Client: The target is a signal transduction histidine kinase dimerisation/phosphoacceptor domain-containing protein from Acidobacteriota.
Target: MELEPISRKAYAFAEIKSKSGIPWRGAIISHRLETPFDSIESALEYMNLLLEATRESQEQVETEIVRTDSRLARRKQALQLVSHKLAKLSSHIATSRCILNDLRMLRRLLLEERKPPEDPSIA
Starting binder: MDKIEELIEVFEEIVKDMLELRKDLREVADDDDDDDDFLDNFSFLSAAIEAILDFFEVLLREFGGEDPDEADEYLEQAEEFAEAFRRVR

Predicted complex (target, then binder):
């Protein structure tokens, strides 16, 4: 396995985003980091975008549930299950953001340990 | 690092949720002739799975190293899942 999957991933990600029927918020993507801490920061930004897309999809599903004829019980049940899974997915995405933030803080502490920029309050 | 293992577990739950969503979306689409348009609204799931797989690799390489066999197992499962999800699309 090569160490060049990042450029492949970025290309594939851009292709999928442009072909999808669900538009991403382009302005939010421009906030991704470009340099040494980019992996964790990119994941945080992506999880933010993913949570927003998931919530919008859940809103669309909830609207479809209301519009579905009550005689189509199987379709209404399937839509309700999709809405439930989207809520569960949103909860897991929010949890991943908390863990990524913790990892970012841990990585920052490790870098300070290796390269101590003197903080006057700790020095 | 316990935080890395926690993240891996949550990412696995996210991937599992997305797999179950795909199954449930197929059931909805089978009831309607507009299923291609409805499924297109969820095409972001495929991109998200691939992004999560890519983040797995980066995180394991940067913070992992306790058990490389376990890391390879997770990456193999995630890649197999992404390929299957891309086929169904």
The structures here are computed, and every effect is read from a structure prediction model's score for the interface; no experiment has confirmed any of it. The first candidate carries the edits L7→Y and E20→W. What do those binder residues do beforehand?

Consultant: Both sit on the binder's helix 1. L7 packs against the target's S96, I99 and L100, while E20 forms a salt bridge with target K85. The pair is strongly disfavored by the calculation, so the starting design remains the working design. Neither new side chain settles into a reliable position, so the contacts can't divide the blame. One likely factor is that tryptophan has no charge with which to answer K85.

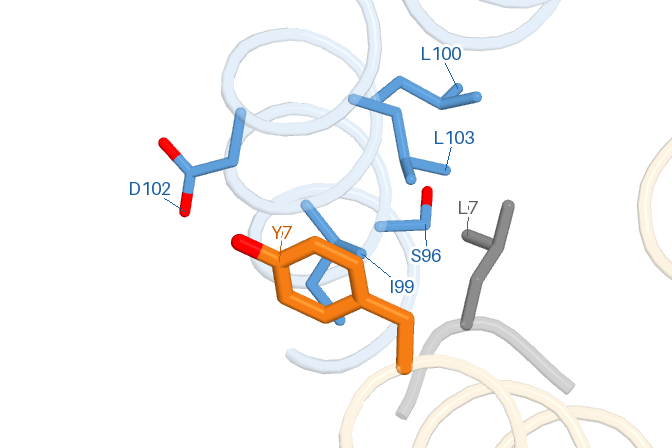
L7→Y on the binder, laid onto the earlier pose, with target residues S96, I99, L100, D102 and L103; old side chain gray, new one orange, target residues blue. Dashes in these pictures mark polar contacts in a single prediction; the text counts only contacts that most of the models share.

Client: Next, E6→Q with F11→Y, also on helix 1. What is at stake?

Consultant: E6 only grazes target I99, whereas F11 packs on target M47. This candidate is predicted to bind better, and both edits are carried forward. Q6 now packs on I99, perhaps because a neutral side chain suits a greasy neighbor better than a charged one. Y11 has no lasting contact, but the pose moves: binder I49 gains target L50 and I93, and I52 gains Y46, while L7 loses S96 and L100 and I14 loses I93. How much each edit contributes is unknown.

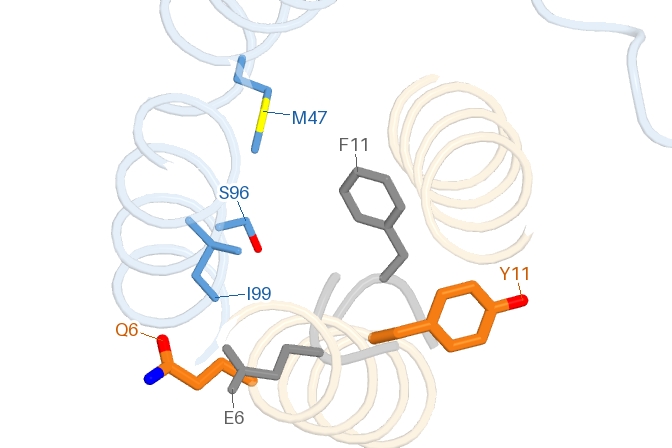
E6→Q and F11→Y on the binder, with target residues M47, S96 and I99.

Client: What about L59→Q and R61→L, on helix 2?

Consultant: In the working design, L59 packs between target I40 and L100, and R61 has no steady partner. Together the edits bring a large predicted loss and are dropped. Q59 keeps only a faint touch on L100, and L61 just brushes target I28. A new salt bridge between binder D54 and target K17 doesn't rescue the candidate. A polar amide is probably a poor replacement for leucine beside those two greasy residues.

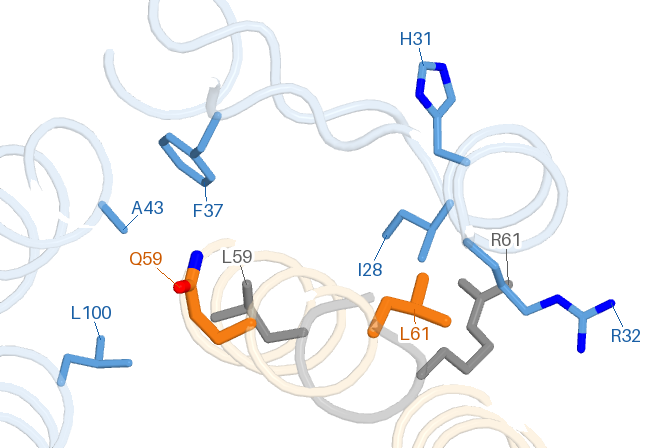
L59→Q and R61→L, with the old binder laid onto the new pose and target residues I28, H31, R32, F37, A43 and L100.

Client: Then D35→N, in the loop after helix 1, and E76→A, on helix 3. Does either old residue touch the target?

Consultant: Neither has a steady contact. Even so, the candidate ranks higher, and it becomes the working design. N35 lightly touches target R75, A76 reaches nothing, and binder D17 picks up packing on target K88. These contacts explain little of the gain. Both edits remove a negative charge, but whether that matters is not shown.

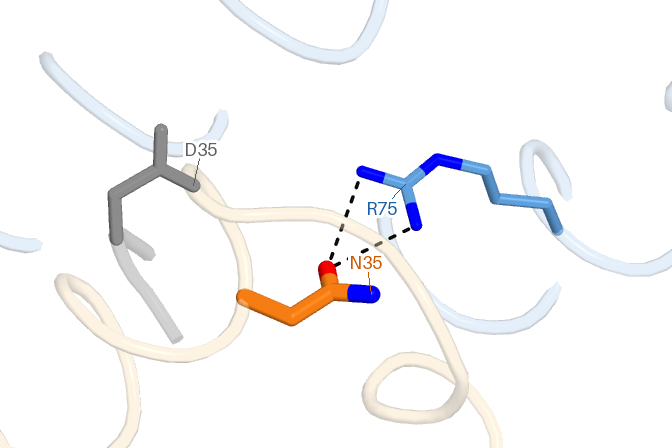
D35→N on the binder, with the old binder laid onto the new pose and target residue R75.

Client: Now D37→S and F44→W, both on helix 2.

Consultant: D37 has no steady target contact, and F44 packs on target K9 and A10. Predicted affinity decreases sharply, so the working design stands. W44 actually finds plenty to do, packing on target L50, A53 and T54 and hydrogen bonding to S57. Elsewhere, binder D17 loses K88, D24 loses L81 and A48 loses Y46. Perhaps the bulkier tryptophan forces the shift in pose, but the contacts don't account for so large a drop.

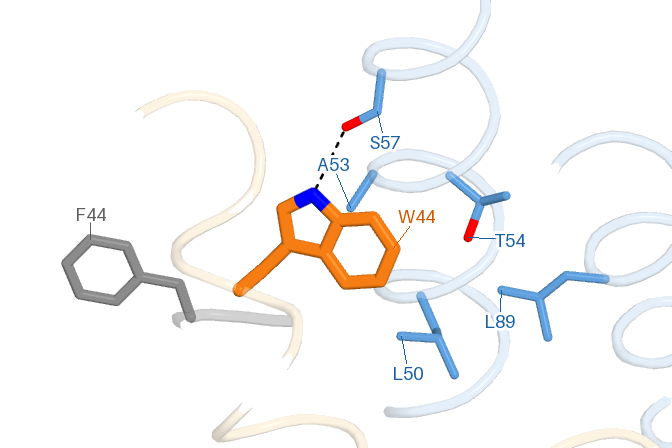
F44→W on the binder, with the old binder laid onto the new pose and target residues L50, A53, T54, S57 and L89.

Client: And F38→L with N41→I, near the start of helix 2?

Consultant: F38 packs on target V61, E64 and L79, and N41 hydrogen bonds to target S57. The calculation ranks this candidate far lower, and neither edit is kept. L38 barely reaches V61 and L79. I41 packs on target I6 and S57 but cannot replace the side-chain hydrogen bond. The likely reason is a double one, less bulk at 38 and less polarity at 41, though the two effects are not separated.

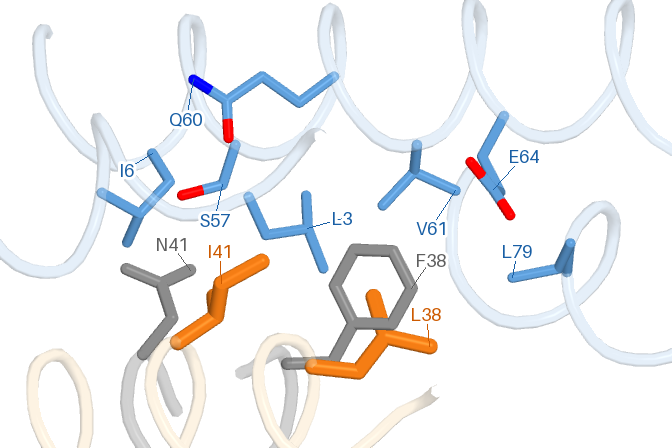
F38→L and N41→I on the binder, with target residues L3, I6, S57, Q60, V61, E64 and L79.

Client: The next candidate pairs D34→S, in the loop, with L45→F, on helix 2.

Consultant: D34 has no steady contact, and L45 lightly touches target L50, T54 and L86. The outcome is a large predicted loss, and the working design is unchanged. Neither new residue can be placed with confidence, so any reason is tentative. Phenylalanine may simply be too big for the space leucine occupies.

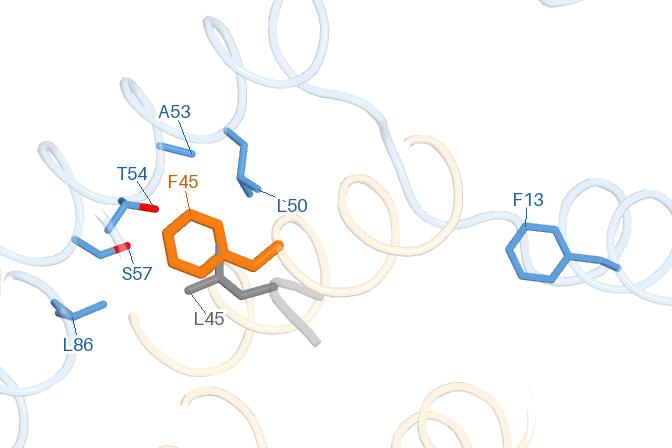
L45→F on the binder, with target residues F13, L50, A53, T54, S57 and L86.

Client: Position 34 comes up again, as D34→W, this time with L21→Q on helix 1.

Consultant: L21 packs on target V82, K85 and L86, and D34 is still without a steady partner. The candidate is predicted to bind much worse and is set aside. Once more, neither new side chain has a dependable position. A plausible cause is the polar glutamine, which gives up leucine's greasy surface next to V82 and L86, but tryptophan at 34 could share the blame.

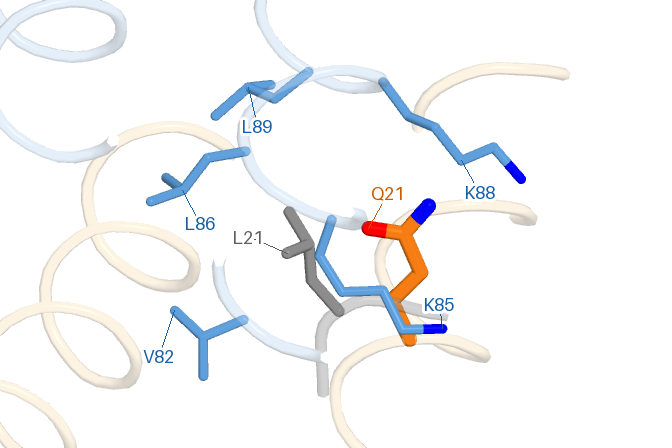
L21→Q on the binder, with target residues V82, K85, L86, K88 and L89.

Client: Suppose position 21 becomes isoleucine instead: L21→I, together with A51→N on helix 2.

Consultant: L21 makes the contacts just described, and A51 packs on target P36 and F37. This pair is favored by the calculation and is carried forward. I21 stays greasy and packs on K85, L86 and L89. N51 packs on F37 and Y46 and also hydrogen bonds to Y46, something alanine's side chain cannot do. Binder E27 gains a salt bridge with target R74, although V28 loses its backbone hydrogen bond to R75. The new polar contact at 51 probably helps, but the edits were not tested apart.

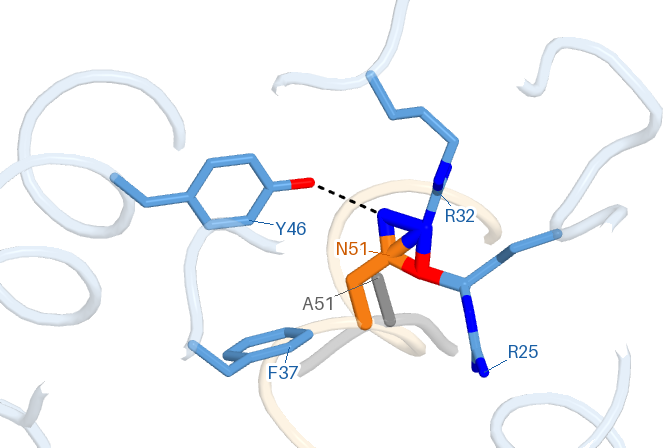
A51→N on the binder, with the old binder laid onto the new pose and target residues R25, R32, F37 and Y46.

Client: F38→H and F55→A both replace a helix 2 phenylalanine. What do the originals hold?

Consultant: F38 packs on target Q60, V61 and E64, and F55 packs on target F37, I40, A43 and L100. Replacing both is heavily disfavored, so both phenylalanines stay. H38 keeps V61 and E64, while A55 only skims P36, F37 and A43. Lost bulk at 55 is a likely contributor, and the more polar ring at 38 may be another.

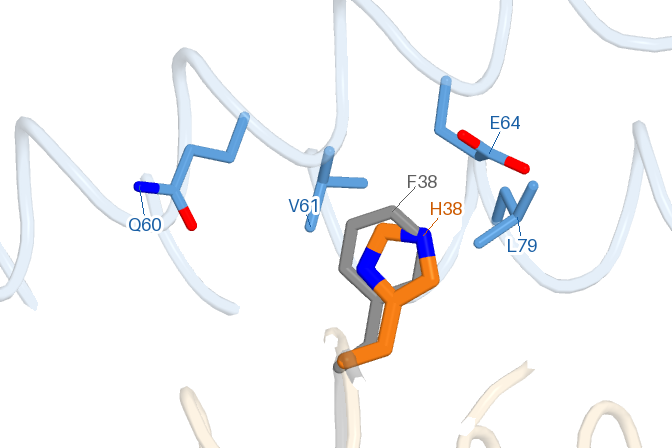
F38→H on the binder, with target residues Q60, V61, E64 and L79.

Client: How about A47→S and E62→I, also on helix 2?

Consultant: A47 has no steady target contact, whereas E62 forms a salt bridge with target R107. Predicted affinity falls steeply, and the working design stays as it is. Both replacements lack a trustworthy position. Isoleucine cannot pair with R107's charge, which may be part of the answer, but the contacts can't settle it.

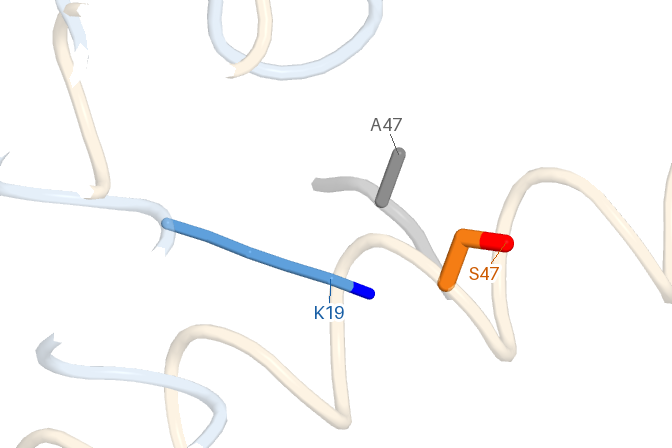
A47→S on the binder, laid onto the earlier pose, with target residue K19.

Client: Then L45→H on helix 2 and F81→N on helix 3.

Consultant: L45 now packs on target T54, and F81 packs on target Y11 and A12. The result is another large predicted loss, and the edits are discarded. H45 packs on L50, N81 has no steady contact, and the binder adopts a different pose. Asparagine probably can't replace the broad aromatic surface of F81, although the change at 45 clouds that reading.

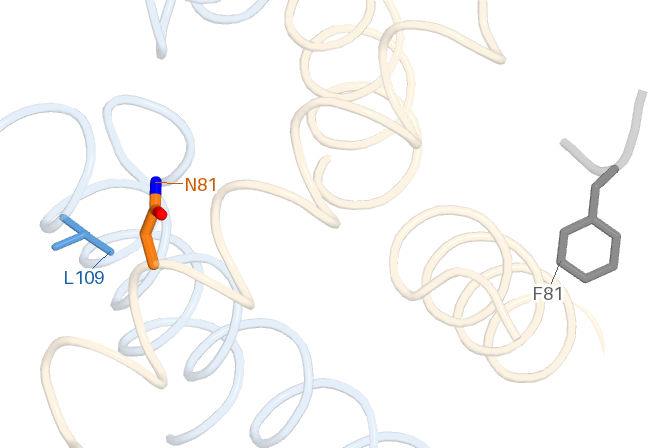
F81→N on the binder, with the old binder laid onto the new pose and target residue L109.

Client: I52→V on helix 2 is a small trim. It comes with Q77→I on helix 3.

Consultant: I52 packs on target F37, A43, Y46, M47 and L50, and Q77 packs on target Y11. The candidate ranks lower, and the working design holds. V52 keeps only Y46 and M47, and I77 loses Y11. Binder D24 also loses its salt bridge with target K85. Valine's smaller side chain likely covers less of the target, but the share due to position 77 is unknown.

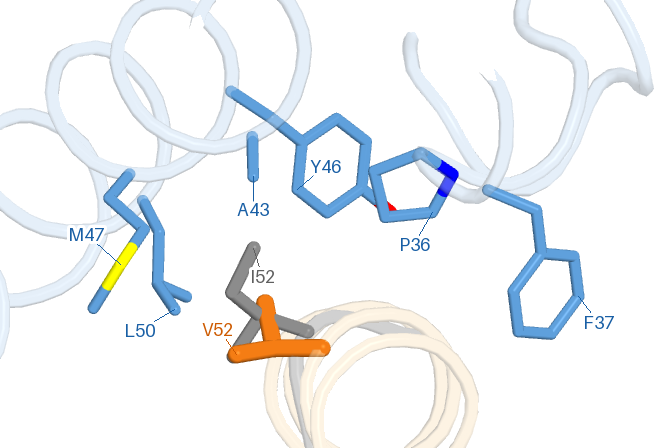
I52→V on the binder, with target residues P36, F37, A43, Y46, M47 and L50.

Client: Y11→F would restore the original residue on helix 1. It is paired with A82→H on helix 3.

Consultant: Y11 packs on target F13, and A82 only grazes target A14. The pair is predicted to bind worse, so Y11 and A82 remain. F11 packs on target M47 and S96, while H82 has no steady contact. Q6 loses I99, and E27 loses its salt bridge with R74. Tyrosine's hydroxyl may suit position 11 better, which would agree with the earlier gain, but both results come from paired edits.

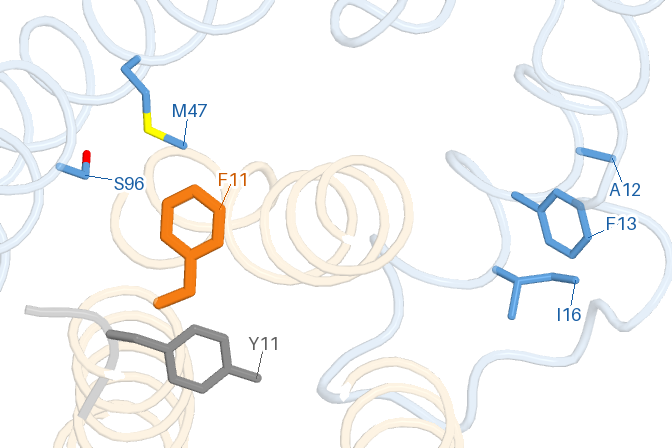
Y11→F on the binder, with target residues A12, F13, I16, M47 and S96.

Client: D17→R reverses a charge on helix 1, and D24→G removes one.

Consultant: D17 packs on target K88 and L89 and hydrogen bonds to H92 and to the backbone of L89. D24 forms a salt bridge with target K85. The calculation sees practically no difference, and the edits are not adopted. R17 packs on K88, L89 and H92 and keeps the hydrogen bond to H92, but it brings like charge close to K85 and K88. G24 barely touches V82. Arginine's long side chain may offset the unfavorable charge through packing.

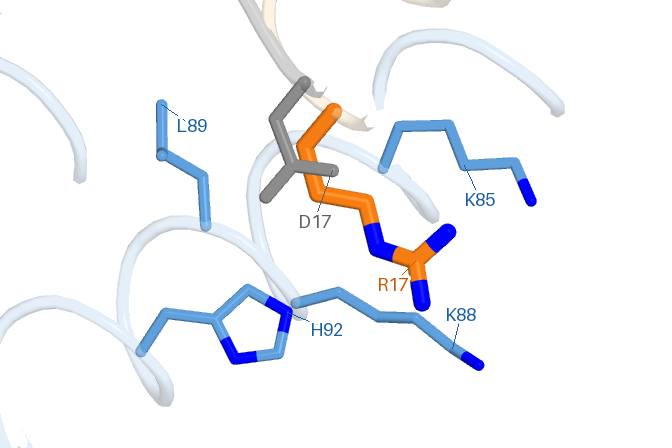
D17→R on the binder, with target residues K85, K88, L89 and H92.

Client: And N51→G on helix 2, again with Q77→I on helix 3?

Consultant: N51 packs on target F37 and Y46 and hydrogen bonds to Y46; Q77 packs on target Y11. This candidate shows a predicted loss and is not kept. G51 hardly touches K17 and Y46, and I77 again has no steady contact. Glycine has no side chain to make the hydrogen bond, a likely part of the loss, though Q77→I may contribute as well.

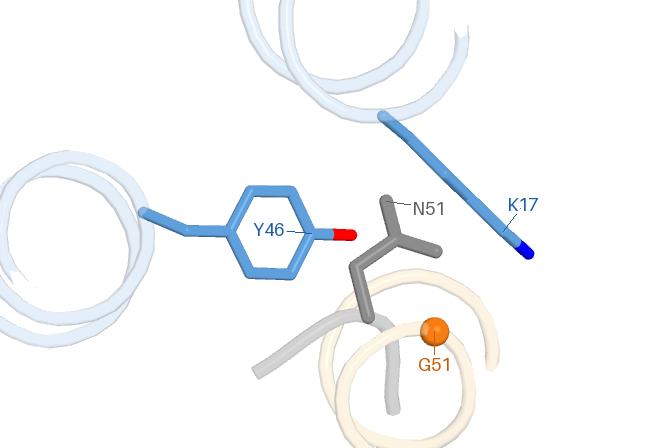
N51→G on the binder, with the old binder laid onto the new pose and target residues K17 and Y46.

Client: Which design is best overall, then?

Consultant: The one carrying E6→Q, F11→Y, L21→I, D35→N, A51→N and E76→A. It ranks far higher than the starting design, still only by prediction.
Best design: MDKIEQLIEVYEEIVKDMLEIRKDLREVADDDDDNDDFLDNFSFLSAAIENILDFFEVLLREFGGEDPDEADEYLAQAEEFAEAFRRVR

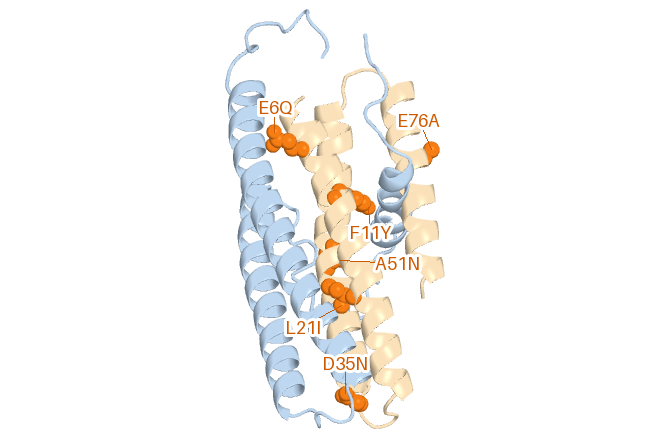
The whole complex, target pale blue and binder pale orange, with the side chains that differ from the start shown as orange spheres.

Client: So what does this target want from a binder?

Consultant: The predictions favor a greasy core flanked by matched charges and a few well-placed polar groups. On helix 1, position 21 calls for a greasy side chain against target L86 and L89: isoleucine appears in a gain, glutamine in a large loss. On helix 2, the modelled interface relies on F38, I52, F55 and L59, where smaller or more polar replacements all accompany losses. L45 is best left alone, since both phenylalanine and histidine there coincide with large losses. On helix 3, F81 covers target Y11 and A12.

Polar groups are favored where they have a partner, as with N41 at target S57 and N51 at target Y46. Acids suit the target's basic residues, as with E20 facing K85 and E62 facing R107, yet charge isn't everything, because D17→R with D24→G changes almost nothing.

What to avoid, then, is trimming or polarizing the greasy core, adding bulk at 44 or 45, and stripping polar groups from their partners. Most of this rests on paired edits, so each lesson about a single position is a lead to test alone.